The target is a DUF3224 domain-containing protein from Ramlibacter, possibly a single domain of it. The binder, a nanobody of 113 residues, sits on a site made mostly of beta strands, with some neighbouring loops.

Target sequence: MKLLPTSALCRAALMVVCTASASAAFAGPDRPFKGSLQVEERIGRLGRCPGPQGQPSLGGTFTGTGHATHLGAVQISGSHCITSEPGTPPPAFSLAEGHMTMHSASGDEVLADYAGVFTLVTTGTYTFAGQYVITGGTGRFSDATGGGALTGTLTGDVPSFQQSVSLDALGDIRY

Starting nanobody: DVQLQASGGGSVQAGGSLRLSCVASQNILSIALMGWYRQVPGSQRERVALITRFPTQYAGSVEGRFTISRDNAKNSIYLQMNNLKPEDSAVYYCRALTSGDYWGQGTQVTVSS

Predicted starting complex, target first:
Amino acid sequence: MKLLPTSALCRAALMVVCTASASAAFAGPDRPFKGSLQVEERIGRLGRCPGPQGQPSLGGTFTGTGHATHLGAVQISGSHCITSEPGTPPPAFSLAEGHMTMHSASGDEVLADYAGVFTLVTTGTYTFAGQYVITGGTGRFSDATGGGALTGTLTGDVPSFQQSVSLDALGDIRY
Amino acid sequence: DVQLQASGGGSVQAGGSLRLSCVASQNILSIALMGWYRQVPGSQRERVALITRFPTQYAGSVEGRFTISRDNAKNSIYLQMNNLKPEDSAVYYCRALTSGDYWGQGTQVTVSS
């Protein structure tokens, strides 16, 4: 027996057994999730990223703004580790352990993890191809799940370790 | 551009197993978010499982019974469905998300009691 809306459970009168589970709670339907984001990334040492012999490894931190379905206008922030995977030689790099928060003007948040690969296309321009998964949020998004593709274009001055990034998210959300 | 071919459906009695396969026409599994969805006539399509660079996501109704996997060399993902129930009967679709959104044509699964 799978259960359901809590109101329906409460109407199950004086039944001794209320095993009508809330574990696979009846969430809303899967809905399209699309985002268009512009962020500024700073690359540097990031203490949570693993490095050889306990030394901090390279990471990225970013802040920015954009728009996402269900959220409207958002402020976005996050960080990730920059690594090289076996079989991902220069001029490509992997992003791992990505964590981001999308914060709407209404105060609701969506949390996501992300990872992927960015690759040099031409001087000063990289592309990013990756994935995100929604890990939750606040308010109406507190139990949100979902995920999709995260793609983008990065431009920047390598000696300054700063990049402007345009990102597109495409996928779905359930909340 | 990307074509997805789903197969492996069929009829089975409750408690049985089936394995679905989805083959992509291009080598995209390393970058695409892939998954299985299902639809019962008259209902909306429901997400069943996502295979990602992160921990796999499952619908609560199938967790513990279904396992999604991939074989990048064969451009394929799979759905192992164990302990099937009549409510698992549906058309199952595979999906690939990159900068584009691609769907297979589906494969019917029918579970009789």
């Amino acid at each position: 027996m799978k259960l359901l809306p809590t109101s329906a459970l409460c109407r199950a009168a004086l039944m001794v057994v209320c095993t009508a589970s809330a574990s696979a709670a009846f969430a809303g339907p899967d809905r399209p999730f699309k985002g268009s984001l512009q962020v500024e990334e700073r690359i540097g040492r990031l203490g949570r990223c693993p490095g050889p012999q306990g030394q901090p490894s390279l990471g990225g931190t970013f802040t920015g703004t954009g728009h996402a379905t269900h959220l409207g206008a958002v402020q976005i922030s996050g960080s990730h580790c920059i690594t090289s995977e076996p079989g991902t030689p220069p001029p490509a790099f992997s992003l791992a352990e990505g964590h981001m928060t999308m914060h709407s003007a209404s105060g609701d948040e969506v949390l996501a993890d992300y990872a992927g690969v960015f690759t040099l296309v031409t001087t000063g321009t990289y592309t990013f191809a990756g994935q995100y998964v929604i890990t939750g949020g606040t308010g109406r998004f507190s139990d949100a799940t979902g995920g999709g593709a995260l793609t983008g274009t990065l431009t920047g001055d390598v000696p300054s370790f700063q990049q402007s990034v345009s990102l597109d998210a495409l996928g779905d959300i359930r909340y | 551009d990307v074509q997805l071919q789903a197969s492996g459906g069929g009829s089975v009695q409750a408690g049985g197993s089936l394995r679905l396969s989805c083959v992509a026409s291009q080598n995209i599994l390393s970058i695409a978010l892939m998954g299985w969805y299902r639809q019962v006539p008259g209902s909306q399509r429901e997400r069943v499982a996502l295979i990602t660079r992160f921990p796999t996501q499952y619908a609560g109704s199938v967790e513990g019974r279904f396992t999604i996997s991939r074989d990048n060399a064969k451009n394929s993902i799979y759905l192992q469905m164990n302990n099937l129930k009549p409510e698992d009967s549906a058309v199952y679709y595979c999906r690939a998300l990159t900068s584009g959104d691609y769907w297979g044509q589906g494969t019917q699964v029918t579970v009789s009691s």

Residues are numbered sequentially along each chain, not by an antibody scheme. Every structure and effect on binding described here is computed, not measured. Each variant mutates the best design so far and is compared with it, and a mutation is carried forward only if it scores higher.

## Variant 1: Phe54Tyr

In the binder's CDR2 loop, Phe54 rests on target residues Asp113, Tyr114, Ala115, Gln131, Tyr132 and Val133. What happens when Phe54Tyr adds a hydroxyl?

Prediction: The variant scores far below the starting design, and the binder can no longer be placed reliably. Burying a polar group at the ring's tip may be costly.

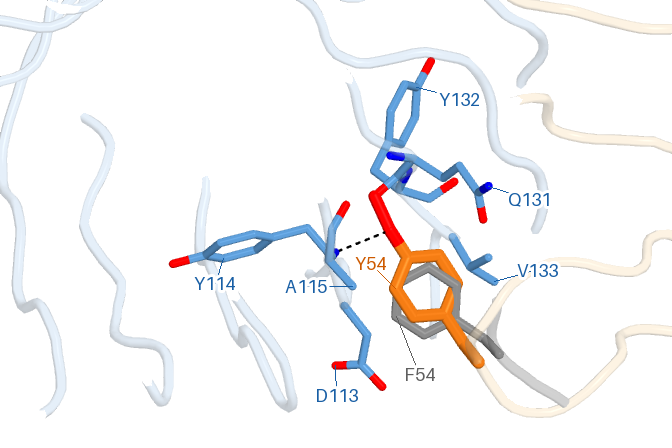
Phe54Tyr, with the old side chain gray, the new one orange and target residues, including Tyr114 and Val133, blue. Dashes in these pictures mark polar contacts in a single prediction; only those that persist from model to model count as bonds in the text.

## Variant 2: Ser99Phe

Ser99, in CDR3, only grazes the target's Thr151 and Leu170. How does the much larger side chain of Ser99Phe fare?

Prediction: It scores about level with the starting design. The ring lies against target Ala129 and Thr151, so extra contact need not bring a gain.

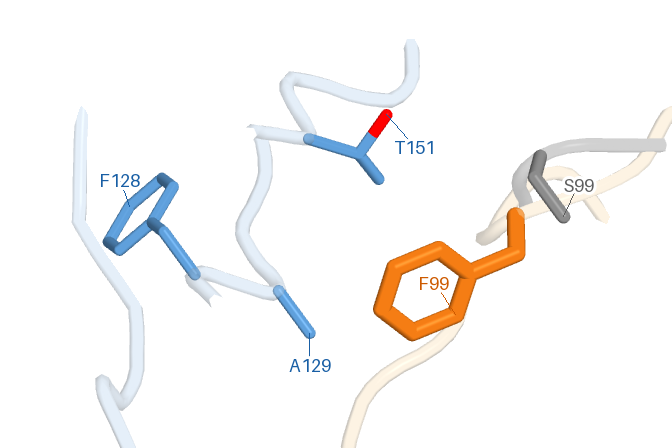
Ser99Phe beside target Phe128, Ala129 and Thr151.

## Variant 3: Ile31Leu

Ile31, in CDR1, brushes target Gln131. Does it matter that Ile31Leu moves the side chain's branch point?

Prediction: The score hardly moves. Leucine makes the same faint contact, probably too little for its shape to count.

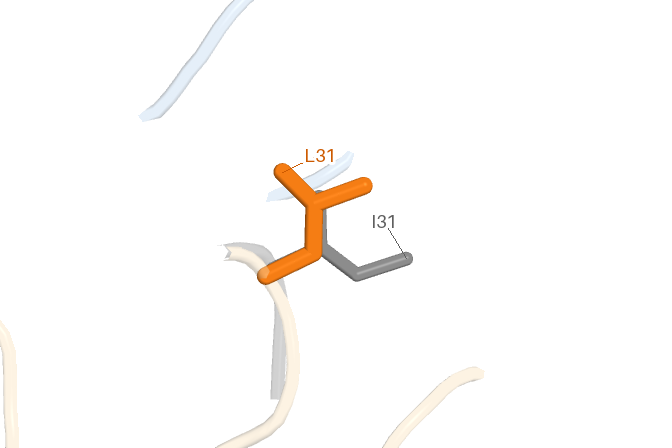
Ile31Leu, with no target residue near enough to draw.

## Variant 4: Asp101Leu

Asp101, in CDR3, has only marginal contact with target Leu170. What comes of making it hydrophobic with Asp101Leu?

Prediction: This design falls far below the starting one and has no dependable binding pose. The aspartate's scant contact does not explain the drop.

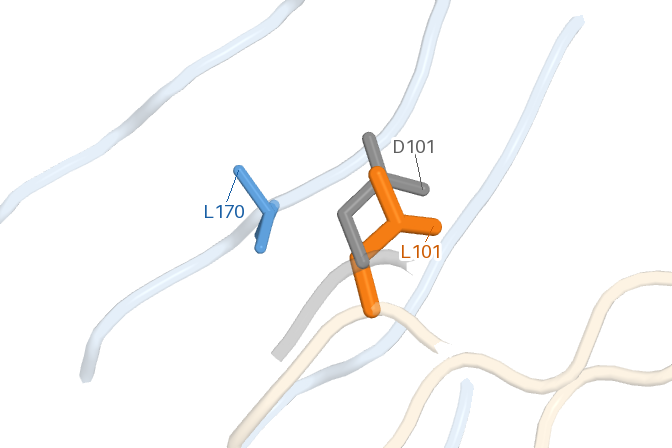
Asp101Leu near target Leu170.

## Variant 5: Thr52Gln

Thr52, in CDR2, sits against target Val133. How does Thr52Gln, still polar but longer, compare?

Prediction: It scores far below the starting design, leaving the binder's position uncertain. Glutamine may be too long for the space.

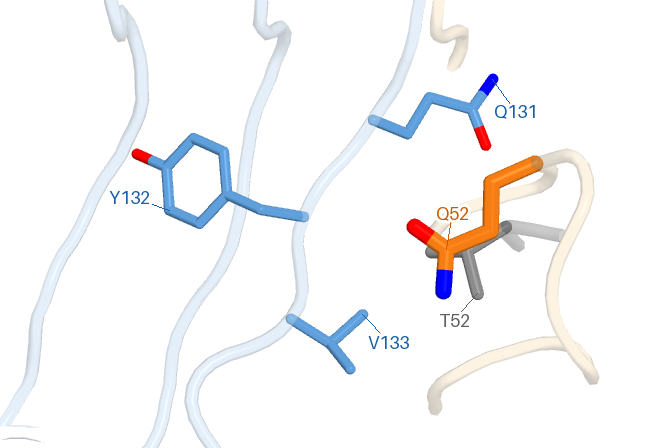
Thr52Gln with target Gln131, Tyr132 and Val133.

## Variant 6: Leu97Phe

Leu97, in CDR3, leans on target Leu170. What does an aromatic ring do here, in Leu97Phe?

Prediction: The variant scores far above the starting design, and Leu97Phe is carried forward. The ring retains target Leu170 and reaches Gly148, Gly171 and Asp172, while binder Leu50 meets target Gly146. Glycines have no side chain, so they likely leave an open stretch of backbone that a flat ring covers well.

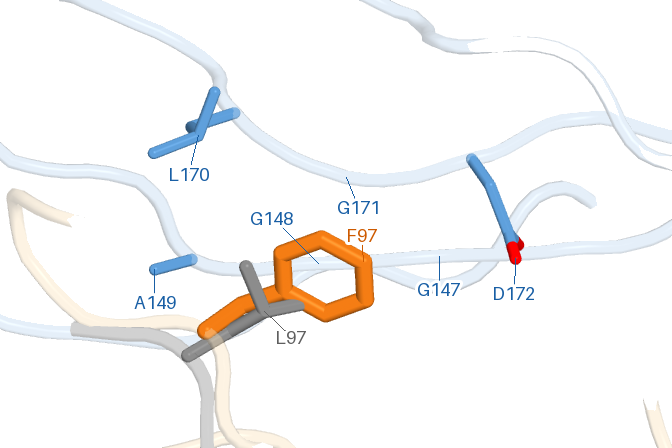
Leu97Phe among target Gly148, Leu170, Gly171 and Asp172.

## Variant 7: Ala32Ile

Ala32, in CDR1, makes a backbone hydrogen bond to target Gln131. What follows when Ala32Ile enlarges its side chain?

Prediction: The result ranks below the best design so far. Isoleucine keeps the bond and adds contact with target Ala129, Gly130 and Ala149. Other contacts rearrange, with binder Leu33 losing its packing on target Gly147 and binder Arg53 its packing on target Gln131, so the bulk may disturb the surrounding fit.

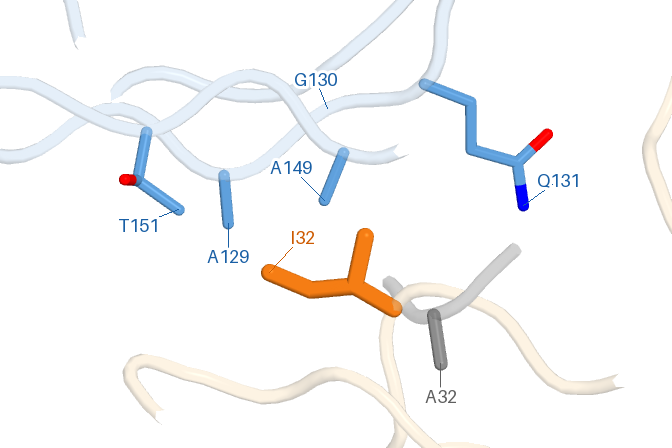
Ala32Ile with target Ala129, Gly130, Gln131 and Ala149.

## Variant 8: Arg95His

Arg95, in CDR3, forms a salt bridge with target Asp172. How does the design respond to Arg95His?

Prediction: It scores far below the best design so far, and no trustworthy pose emerges. Histidine, shorter and mostly neutral, probably cannot reproduce arginine's reach and bonding.

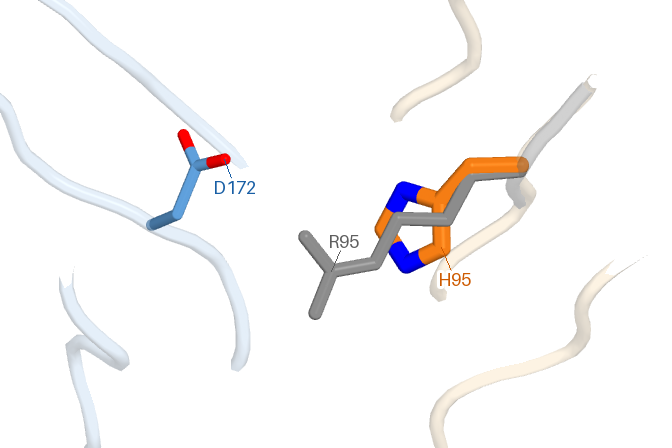
Arg95His laid onto the earlier design's pose, near target Asp172.

## Variant 9: Leu33His

Leu33, in CDR1, touches target Gln131, Gly147 and Gly148. What does the polar ring of Leu33His bring?

Prediction: The score lands far below that of the best design so far. Histidine stays on both glycines and hydrogen-bonds to the Gly148 backbone, but leaves Gln131, and binder Gln57 loses its bond to target Gly146. The new bond may not repay the cost of burying a polar group.

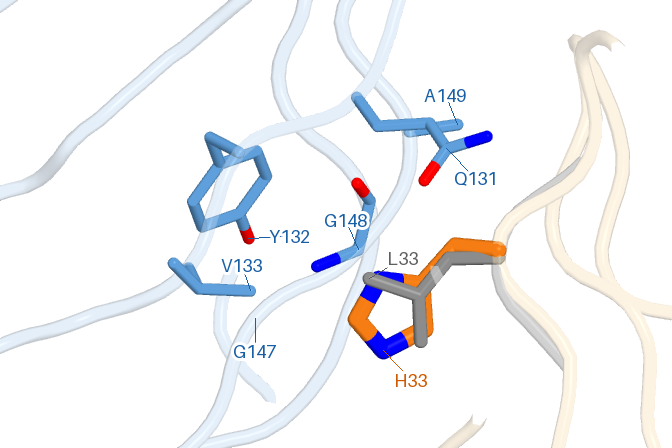
Leu33His against target Gln131, Gly147 and Gly148.

## Variant 10: Thr52Val

Thr52Val swaps a hydroxyl for a methyl on the residue resting against target Val133. Does that matter when the shape stays similar?

Prediction: Yes, the variant scores far below the best design so far. Valine touches target Gln131 and Val133, while binder Arg53 stops packing against that glutamine. Since valine matches threonine in size, the hydroxyl seems important, though the contacts do not show why.

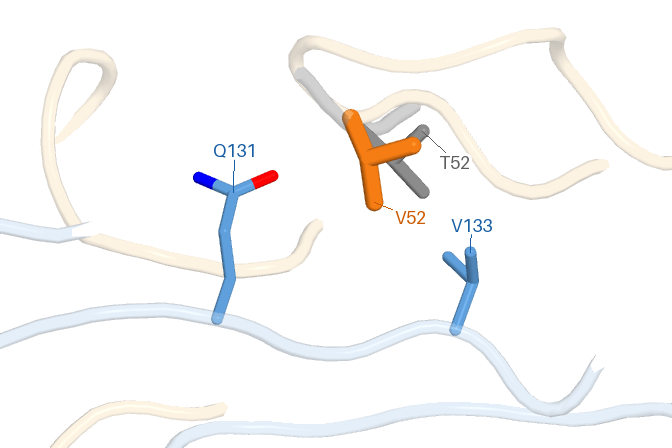
Thr52Val beside target Gln131 and Val133.

## Variant 11: Arg95Lys

Arg95Lys keeps a positive charge where arginine pairs with target Asp172. Can lysine stand in?

Prediction: It ranks far below the best design so far, with no reliable placement of the binder. Charge alone appears insufficient, and the position may need arginine's longer reach or its flat, hydrogen-bonding tip.

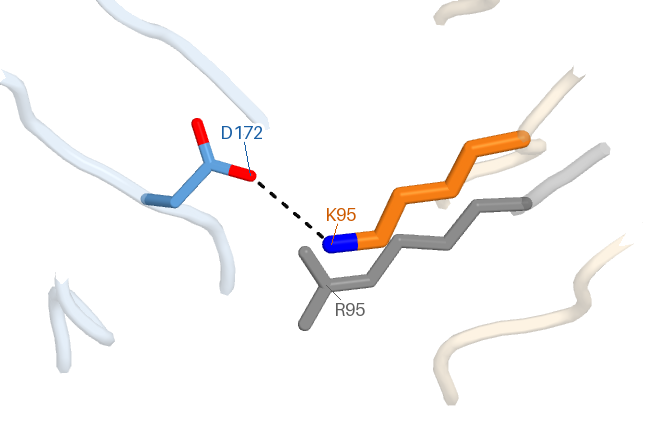
Arg95Lys near target Asp172.

## Variant 12: Phe97Tyr

Binder Phe97 covers target Gly148, Leu170, Gly171 and Asp172. What does the added hydroxyl of Phe97Tyr do?

Prediction: Tyrosine scores below phenylalanine. It lies on target Gly148, Ala149, Leu170 and Gly171, and hydrogen-bonds to the backbone and side chain of Asp172. Those bonds may not make up for stripping water from the polar groups.

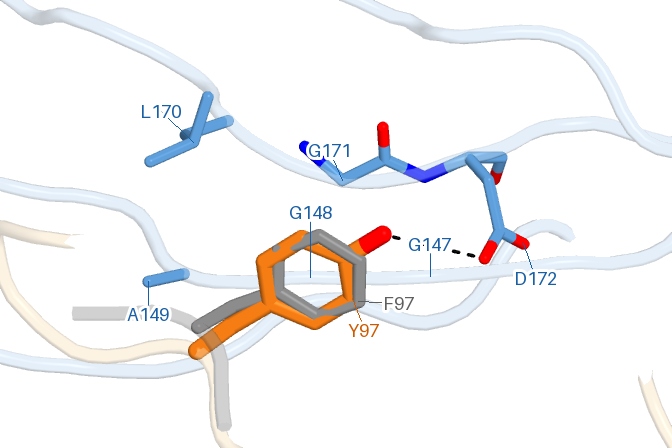
Phe97Tyr with target Gly148, Ala149, Leu170 and Asp172.

## Variant 13: Phe54Trp

Binder Phe54 spans target Asp113 to Ala115 and Gln131 to Tyr132 and Val133. How does the larger ring of Phe54Trp fare?

Prediction: It roughly ties with the best design so far. Tryptophan touches the same residues, suggesting that tyrosine's trouble here comes from its hydroxyl more than its size.

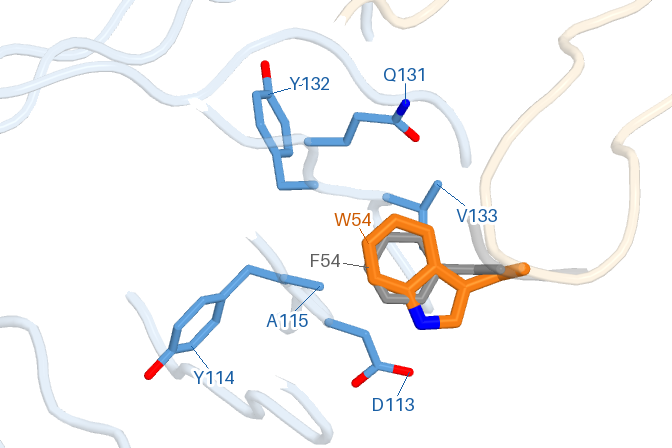
Phe54Trp over target Asp113 to Ala115 and Gln131 to Val133.

## Variant 14: Pro55Arg

Pro55, in CDR2, has no lasting contact with the target. What changes with the long, positive side chain of Pro55Arg?

Prediction: The variant scores above the best design so far, so Pro55Arg is kept alongside Leu97Phe. Arginine forms a salt bridge with target Asp113 and lies against Val133, which probably accounts for the gain. Nearby contacts adjust too: binder Leu29 gains a backbone hydrogen bond to target Gln131, while binder Leu33 loses touch with that residue.

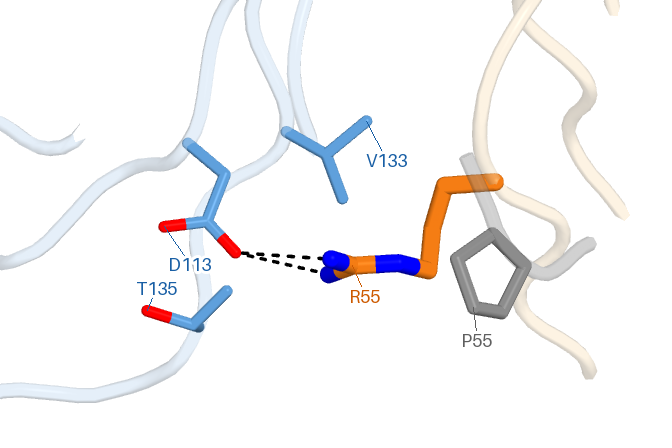
Pro55Arg with target Asp113, Val133 and Thr135.

## Variant 15: Thr52Ser

Binder Thr52 now touches target Gln131 and Val133. What if Thr52Ser removes its methyl?

Prediction: The score is essentially unchanged. Serine keeps only the Gln131 contact, and binder Leu33 regains its own with that target residue. Taken with glutamine and valine, this suggests a preference for a small side chain bearing a hydroxyl.

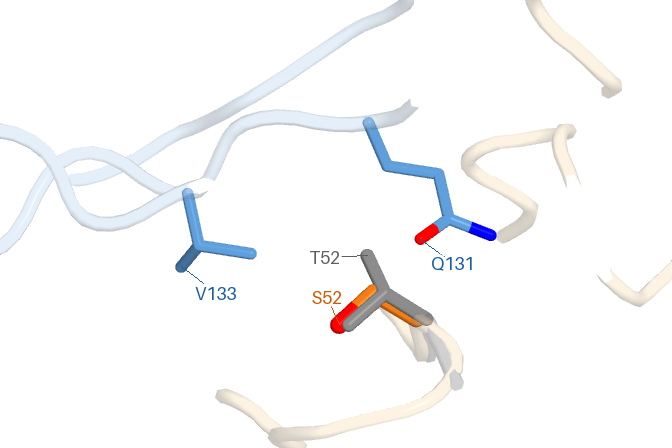
Thr52Ser beside target Gln131 and Val133.

## Variant 16: Asp101Ala

Asp101Ala trims the acidic residue that skims target Leu170. How does it compare?

Prediction: It scores on a par with the best design so far. Alanine also just skims Leu170, and the salt bridge from binder Arg95 to target Asp172 disappears. Leucine's earlier penalty may therefore reflect bulk more than lost charge, and Arg95 may contribute more than its bridge.

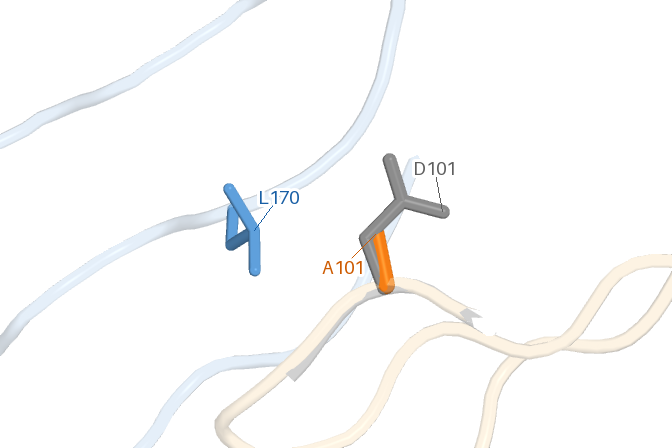
Asp101Ala near target Leu170.

## Variant 17: Ser30Gln

Ser30, in CDR1, is at the edge of contact with target Gln131. Does the extra length of Ser30Gln make a difference?

Prediction: The two designs score about the same. The contact stays slight, as expected of a position on the rim.

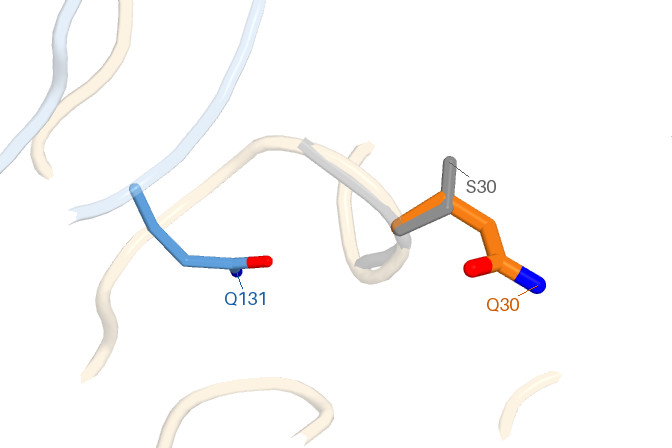
Ser30Gln near target Gln131.

## Variant 18: Phe54Ser

Binder Phe54 now rests on target Asp113, Tyr114, Ala115, Gln131 and Val133. What happens when Phe54Ser makes it small and polar?

Prediction: The variant drops far below the best design so far. Serine holds no consistent contact, the binder shifts, and its Leu29 and Arg47 lose backbone hydrogen bonds to target Gln131 and Arg174, respectively. The ring probably anchors the pose.

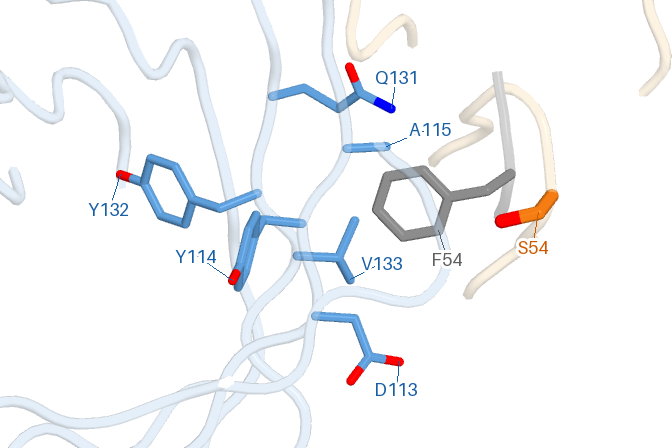
Phe54Ser with target Asp113 to Ala115 and Gln131 to Val133.

## What this target wants

The best design overall is Pro55Arg + Leu97Phe. It scores far above the starting design, and its interface is predicted with confidence.

Final sequence: DVQLQASGGGSVQAGGSLRLSCVASQNILSIALMGWYRQVPGSQRERVALITRFRTQYAGSVEGRFTISRDNAKNSIYLQMNNLKPEDSAVYYCRAFTSGDYWGQGTQVTVSS

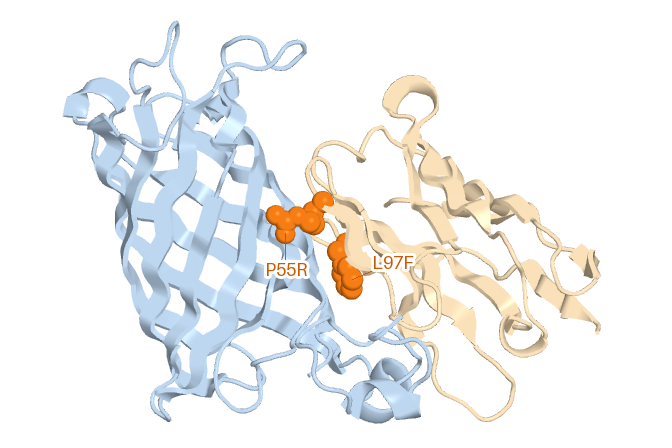
The final complex, with the target pale blue, the binder pale orange and the side chains of Pro55Arg + Leu97Phe as orange spheres.

The predictions favor aromatic anchors on the binder: phenylalanine at 97, over target Gly148, Leu170 and Gly171, and phenylalanine or tryptophan at 54, over target Ala115 and Val133. They also favor arginine at binder positions 55 and 95, facing target Asp113 and Asp172, along with threonine or serine at binder position 52 and leucine at 33. The binder's Tyr37, Arg47 and Gln57 add modelled polar contacts, though no variant tests them, while the changes tried at 30, 31 and 99 matter little.

On the binder, the predictions argue against tyrosine at either anchor, serine at 54, histidine or lysine at 95, valine or glutamine at 52, histidine at 33, and bulky aliphatic side chains at 32 or 101.